The binder, a nanobody, covers a mostly helical surface of chorismate mutase from Methanomicrobia, where acidic and hydrophobic side chains lie together beside a loop. The target shown may be one domain of the enzyme.

Target sequence: MDLSAVREEIRKIDLKIAELIKARTDLAIHVYKAKKEQNFAIVDNKQVEDVLRRAEEFAIANGLNSDAMKRIFEILIEMNTDEQERFLREGIE

Starting nanobody: QVQLQESGGGLVQAGGSLRLSCAASGSLSNVKYLTWYRQAPGKQREWVATMDSSGNTYYASSVEGRFTLSRDNAKNTVYLQMNSLKPEDTAVYYCNLRETIWHYWGQGTQVTVSS

Residues are numbered sequentially along each chain, not by an antibody scheme. Each trial makes an edit to the parent, the best design so far. The structures and binding effects, however plausible, are only predictions, and none has been measured.

## Position 54 in CDR2

In the computational model, does Ser54→Gly tighten or loosen the complex? Neither; the modelled complex holds about as well. Neither serine nor glycine makes lasting contact with the target, so there is probably little to lose or gain. The parent keeps Ser54.

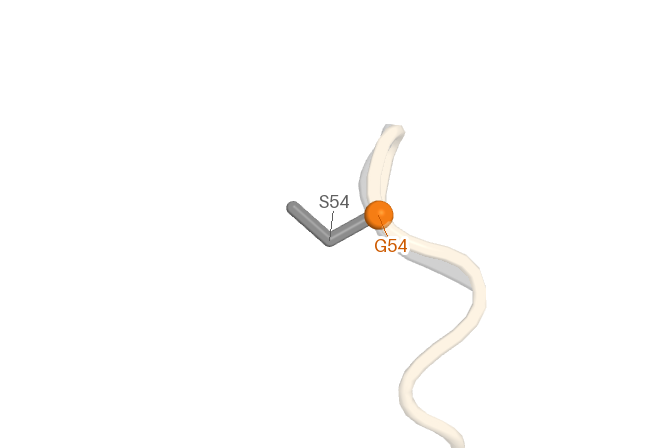
Ser54→Gly, with no target residue near enough to draw; close-ups show the old side chain gray, the new one orange and target residues blue. Only one of the repeated predictions is pictured each time, with dashes for its possible hydrogen bonds; the text goes by what most predictions agree on, which may be fewer bonds.

## Position 103 in CDR3

Hypothetically, would His103→Ala make this binder worse or better at binding? Far better, the model predicts. Alanine keeps the backbone hydrogen bond to the target's Asn45 and also nestles against its Val43.

The binder's framework engages too: Tyr37 meets the target's Ala41 and hydrogen-bonds to the Ile42 backbone, while Gln44 touches the target's Gln38. A smaller side chain may let the target's loop settle against the binder. This design becomes the parent.

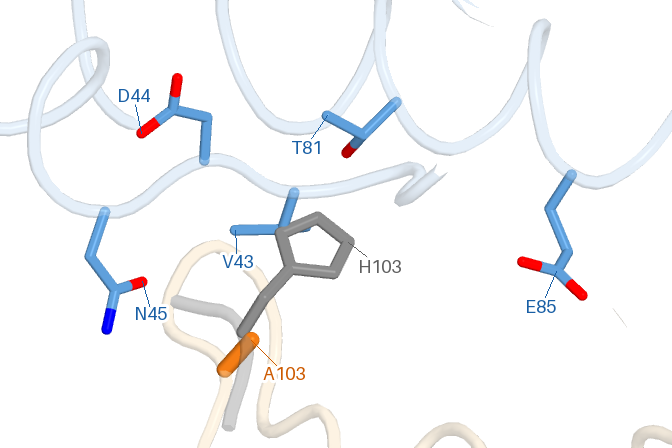
His103→Ala, with the target's Val43, Asp44, Asn45, Thr81 and Glu85.

## Position 33 in CDR1

Does Tyr33→Phe strengthen or weaken the predicted complex? It weakens it greatly. Both rings rest on the target's Glu85. Phenylalanine lacks the hydroxyl that bonded to the target's Asp82 in the starting design, but that bond is already absent in the parent, so the contacts leave this loss unexplained. Tyr33 stays.

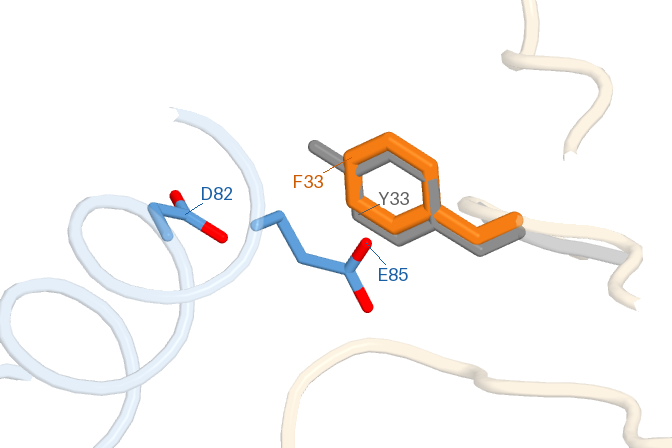
Tyr33→Phe, with the target's Asp82 and Glu85.

## Arginine at 33

Does Tyr33→Arg tighten or loosen the modelled complex? It loosens it. Arginine forms a salt bridge with the target's Glu85, but also brings positive charge close to the target's Arg89. The binder's Tyr58 loses its hold on Glu85, although its Arg98 gains contact there. Repulsion and the disturbed neighbour may outweigh the new bridge, and the edit is dropped.

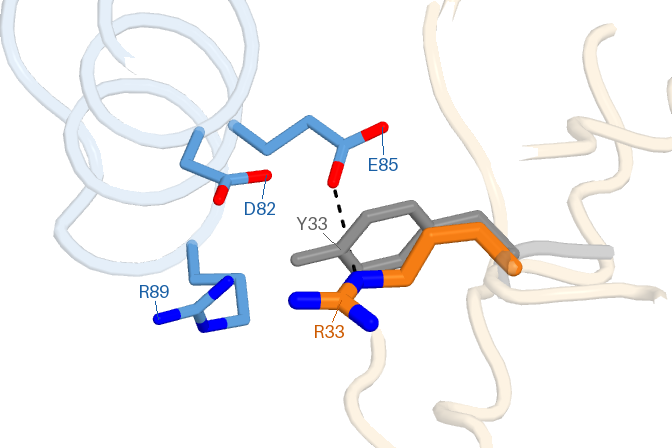
Tyr33→Arg, with the target's Asp82, Glu85 and Arg89.

## Position 102 in CDR3

Would Trp102→Lys be expected to make binding worse or better? Worse. Tryptophan spreads across the target's Asn45, Val48, Glu49 and Leu52, whereas lysine only grazes Val43 and Asn45. A flexible, charged chain seems a poor substitute for a broad ring on this partly hydrophobic patch. Trp102 stays.

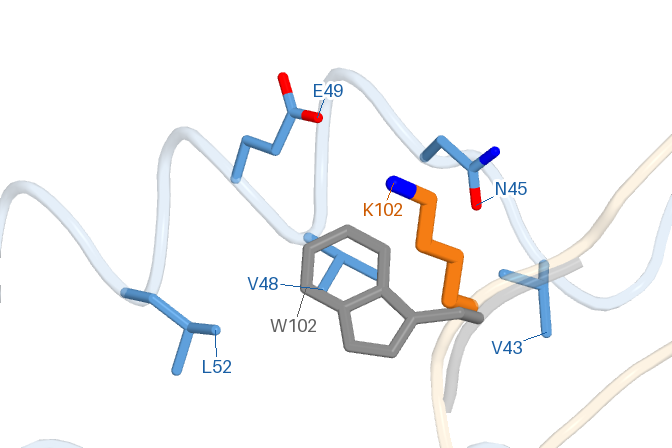
Trp102→Lys, with the target's Val43, Asn45, Val48, Glu49 and Leu52.

## Position 58 in CDR2

Does Tyr58→Phe strengthen or weaken the computed complex? It weakens it. Tyrosine hydrogen-bonds to the target's Glu85 and lies against Glu85, Leu88 and Arg89; phenylalanine reaches only Arg89. The binder's Tyr37 also lets go of the target's loop. The hydroxyl may help seat the ring, and the parent keeps it.

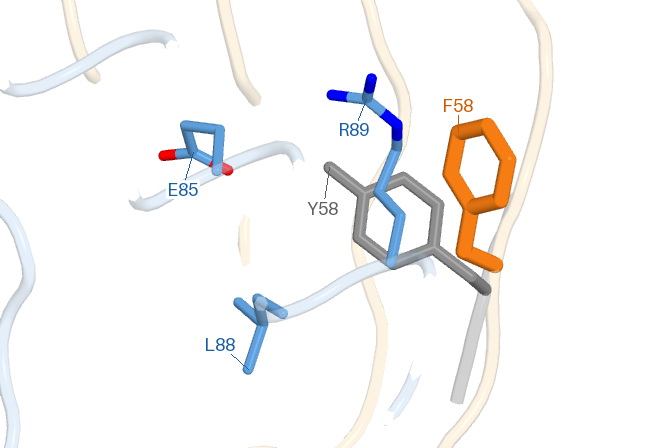
Tyr58→Phe, with the target's Glu85, Leu88 and Arg89.

## Asparagine at 58

In the model, does Tyr58→Asn tighten or loosen the complex? It loosens it greatly. Asparagine also touches only the target's Arg89, and the binder's Tyr37 loses its bond to the target's Ile42 backbone. A short polar group apparently cannot replace tyrosine's reach and surface. The parent is unchanged.

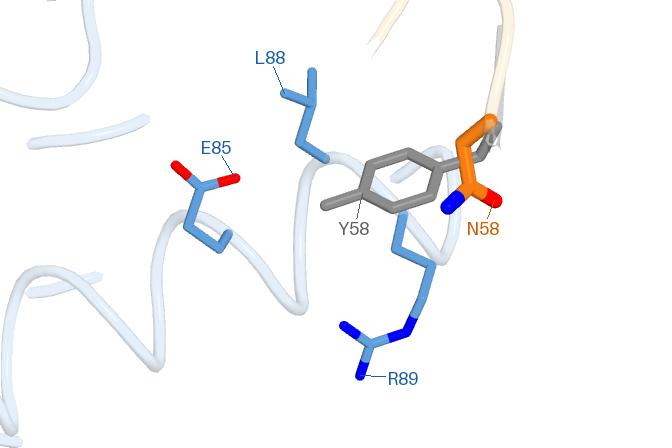
Tyr58→Asn, with the target's Glu85, Leu88 and Arg89.

## Tyrosine at 103

Hypothetically, would Ala103→Tyr make binding worse or better? Worse, by prediction. Tyrosine keeps the backbone bond to the target's Asn45, reaches Thr81 and hydrogen-bonds to Glu85, but gives up Val43. The binder's Tyr37 shifts from the target's Ala41 and Ile42 to Leu88. The new contacts seem not to repay the poorer fit against the loop, so Ala103 stays.

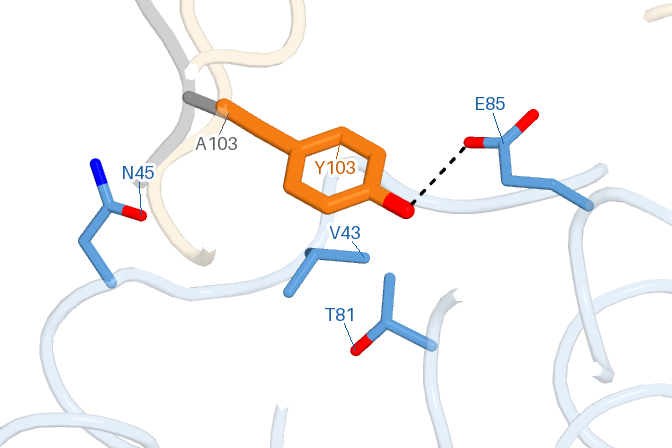
Ala103→Tyr, with the target's Val43, Asn45, Thr81 and Glu85.

## Asparagine at 103

Does Ala103→Asn strengthen or weaken the predicted complex? It weakens it. The backbone bond to the target's Asn45 survives, but Val43 contact disappears, and the binder's Tyr37 again leaves Ala41 and Ile42. Histidine, tyrosine and asparagine all trail alanine, suggesting that this spot suits a small, nonpolar side chain. The edit is dropped.

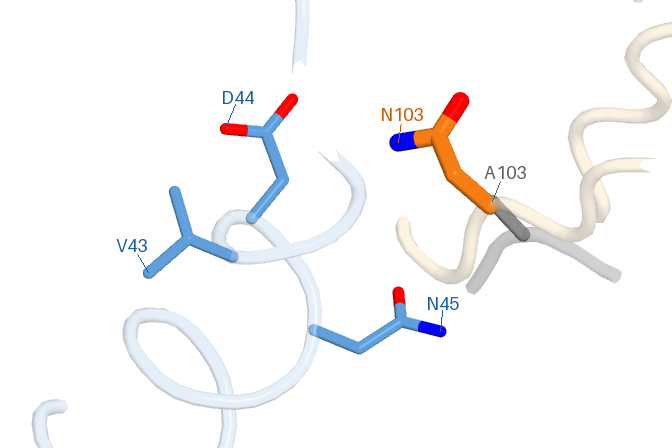
Ala103→Asn, with the target's Val43, Asp44 and Asn45.

## Threonine at 102

Does Trp102→Thr tighten or loosen the modelled complex? It loosens it. Like lysine, threonine merely brushes the target's Val43 and Asn45, abandoning Val48, Glu49 and Leu52. Since a charged and a neutral replacement both lose, the likely cause is the missing ring. Trp102 remains.

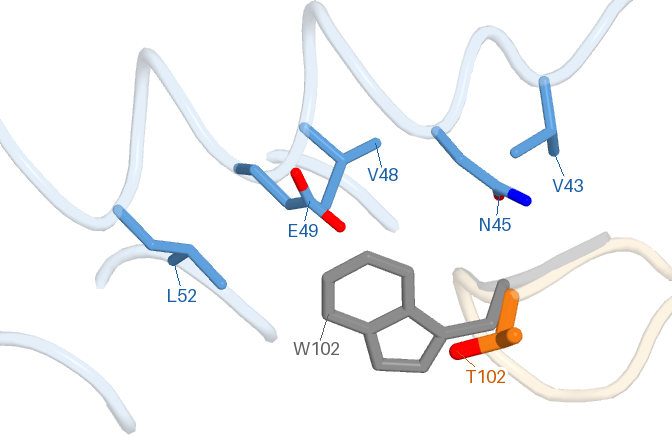
Trp102→Thr, with the target's Val43, Asn45, Val48, Glu49 and Leu52.

## Position 100 in CDR3

Would Thr100→Phe be expected to make binding worse or better? Better. Threonine touches only the target's Glu78, while phenylalanine extends to Glu74 as well. Glutamate has a hydrocarbon stem on which a ring can rest, and this added cover may explain the gain. It comes even though the binder's Tyr58 and Arg98 lose some contact with the target's Glu85. Phe100 is carried forward.

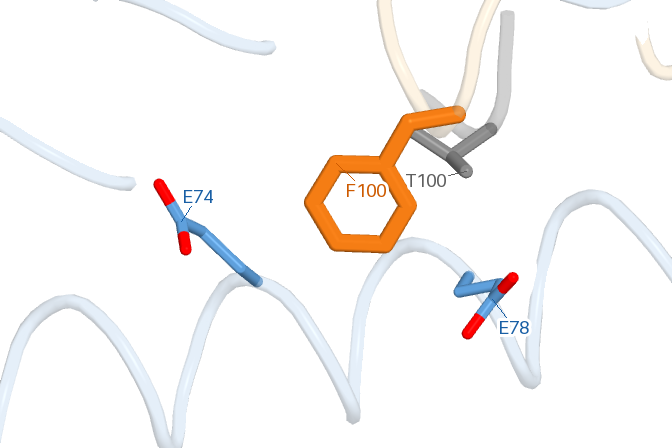
Thr100→Phe, with the target's Glu74 and Glu78.

## Position 99 in CDR3

Does Glu99→Ile strengthen or weaken the computed complex? It strengthens it. Neither residue makes steady contact with the target, and the binder's Tyr58 even loses its hydrogen bond to the target's Glu85, so contacts do not explain the gain. Removing a negative charge near an acidic surface could help, as could stiffening CDR3. Ile99 joins Ala103 and Phe100 in the parent.

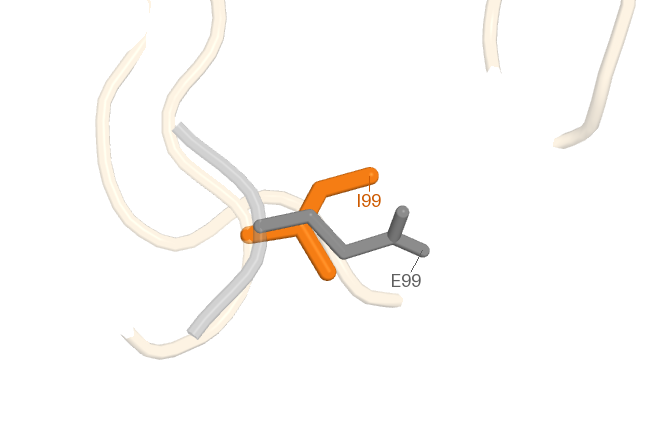
Glu99→Ile, with no target residue near enough to draw.

## Phenylalanine at 33, revisited

In the model, does Tyr33→Phe tighten or loosen the complex of this newer parent? Neither; it holds about as well. The ring now reaches the target's Leu88 and Arg89 besides Glu85. The binder's Arg98 gains a salt bridge to Glu85 but loses its bond to Thr81, and the binder's Lys32 loses its bridge to Asp82.

These changes may cancel, and Tyr33 stays. The same edit was very costly earlier, so an edit's predicted effect can depend on the rest of the binder.

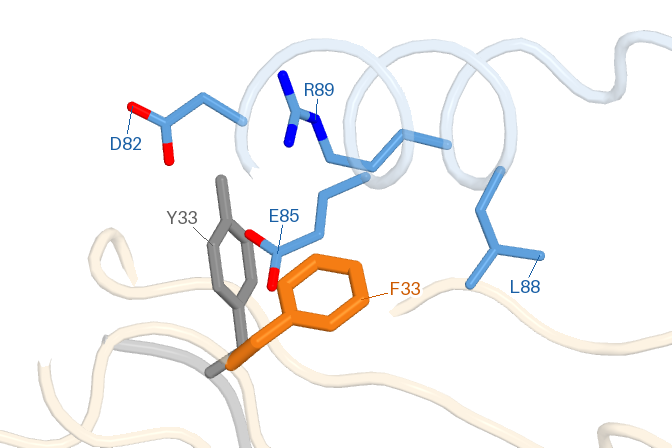
Tyr33→Phe, with the target's Asp82, Glu85, Leu88 and Arg89.

## Proline at 58

Hypothetically, would Tyr58→Pro make binding worse or better? Worse, the model says. Proline keeps contact with the target's Arg89 but loses Leu88, and may also strain the binder's backbone. Tyrosine has no bond to the target's Glu85 in this parent, so reaching Leu88, which every replacement fails to do, looks important in itself. Tyr58 stays.

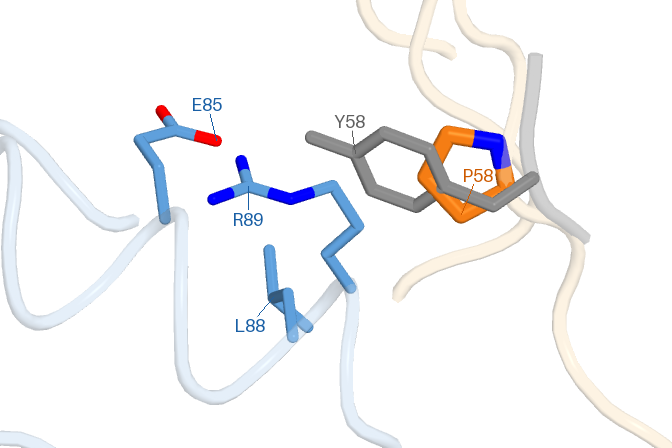
Tyr58→Pro, with the target's Glu85, Leu88 and Arg89.

## Glutamine at 33

Does Tyr33→Gln strengthen or weaken the predicted complex? It does neither. Glutamine still lies against the target's Glu85 and adds a hydrogen bond to Arg89, without bringing a like charge. Again the binder's Arg98 trades Thr81 for Glu85, and its Lys32 loses Asp82. The exchange appears even, and the parent stands.

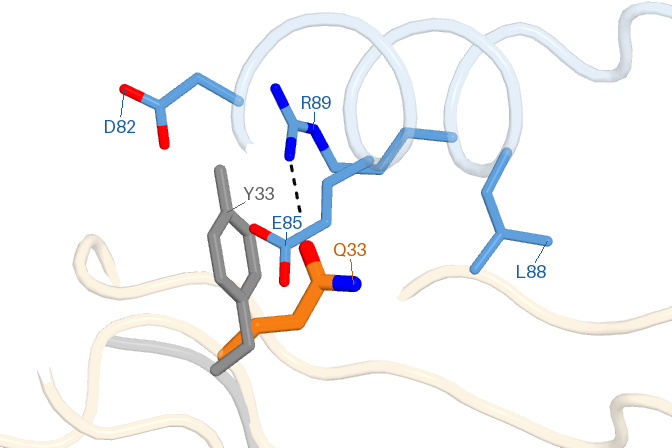
Tyr33→Gln, with the target's Asp82, Glu85, Leu88 and Arg89.

## Position 32 in CDR1

Does Lys32→Ser tighten or loosen the modelled complex? Neither, to any clear degree. Lysine's salt bridges to the target's Glu78 and Asp82 vanish, and serine makes no lasting contact. Salt bridges often contribute little when water competes for the charges, and the binder's Arg98 may compensate by trading Thr81 for a bridge to Glu85. Lys32 is retained.

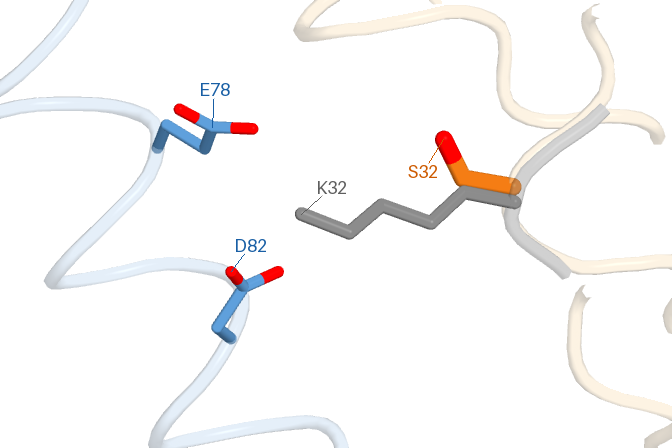
Lys32→Ser, with the target's Glu78 and Asp82.

## Position 101 in CDR3

Would Ile101→Leu be expected to make binding worse or better? Worse. Both isomers touch the target's Val48, Glu74, Ile77 and Glu78, and the binder's Tyr58 even regains its bond to Glu85. The contacts offer no explanation, though isoleucine's branching near the backbone may fit the site better. Ile101 stays.

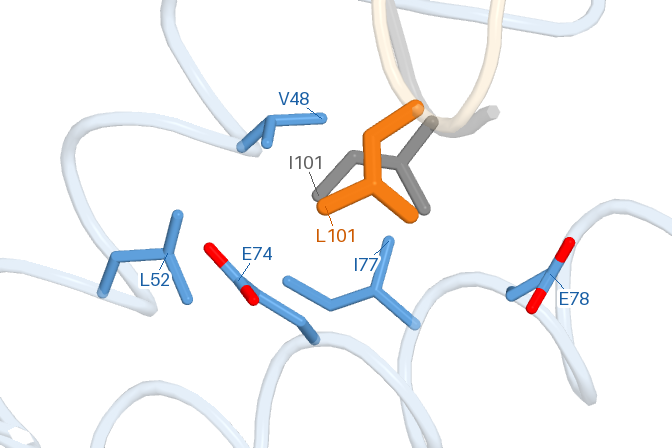
Ile101→Leu, with the target's Val48, Leu52, Glu74, Ile77 and Glu78.

## What the target wants

The best design carries His103→Ala, Thr100→Phe and Glu99→Ile. It is predicted to bind far better than the start, with a confidently modelled interface.

Final nanobody: QVQLQESGGGLVQAGGSLRLSCAASGSLSNVKYLTWYRQAPGKQREWVATMDSSGNTYYASSVEGRFTLSRDNAKNTVYLQMNSLKPEDTAVYYCNLRIFIWAYWGQGTQVTVSS

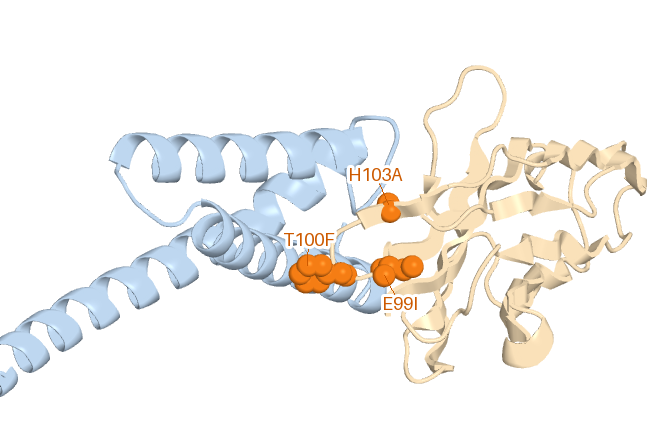
The whole final complex, with the target pale blue, the binder pale orange and the side chains that differ from the start as orange spheres.

The predictions favor a largely hydrophobic CDR3: phenylalanine at 100 over the target's Glu74 and Glu78, isoleucine at 101 against Val48 and Ile77, and tryptophan at 102 spanning Asn45 to Leu52. At 99 they prefer isoleucine to glutamate, despite no steady contact. At 103 they favor small alanine, which touches the target's Val43 and seems to let the binder's Tyr37 meet the target's loop.

Outside CDR3, they favor tyrosine at 58, reaching the target's Leu88 and Arg89. Tyrosine is the safe choice at 33, although phenylalanine and glutamine match it in the final design. The binder's Lys32 and Ser54 appear replaceable, while its Arg98, which bridges to the target's Asp82, and its framework contacts remain untested.

The predictions argue against larger or polar residues at 103, giving up tryptophan at 102 or tyrosine at 58, leucine at 101, and positive charge at 33 beside the target's Arg89. On this acidic surface, they reward close fit more consistently than added salt bridges or hydrogen bonds.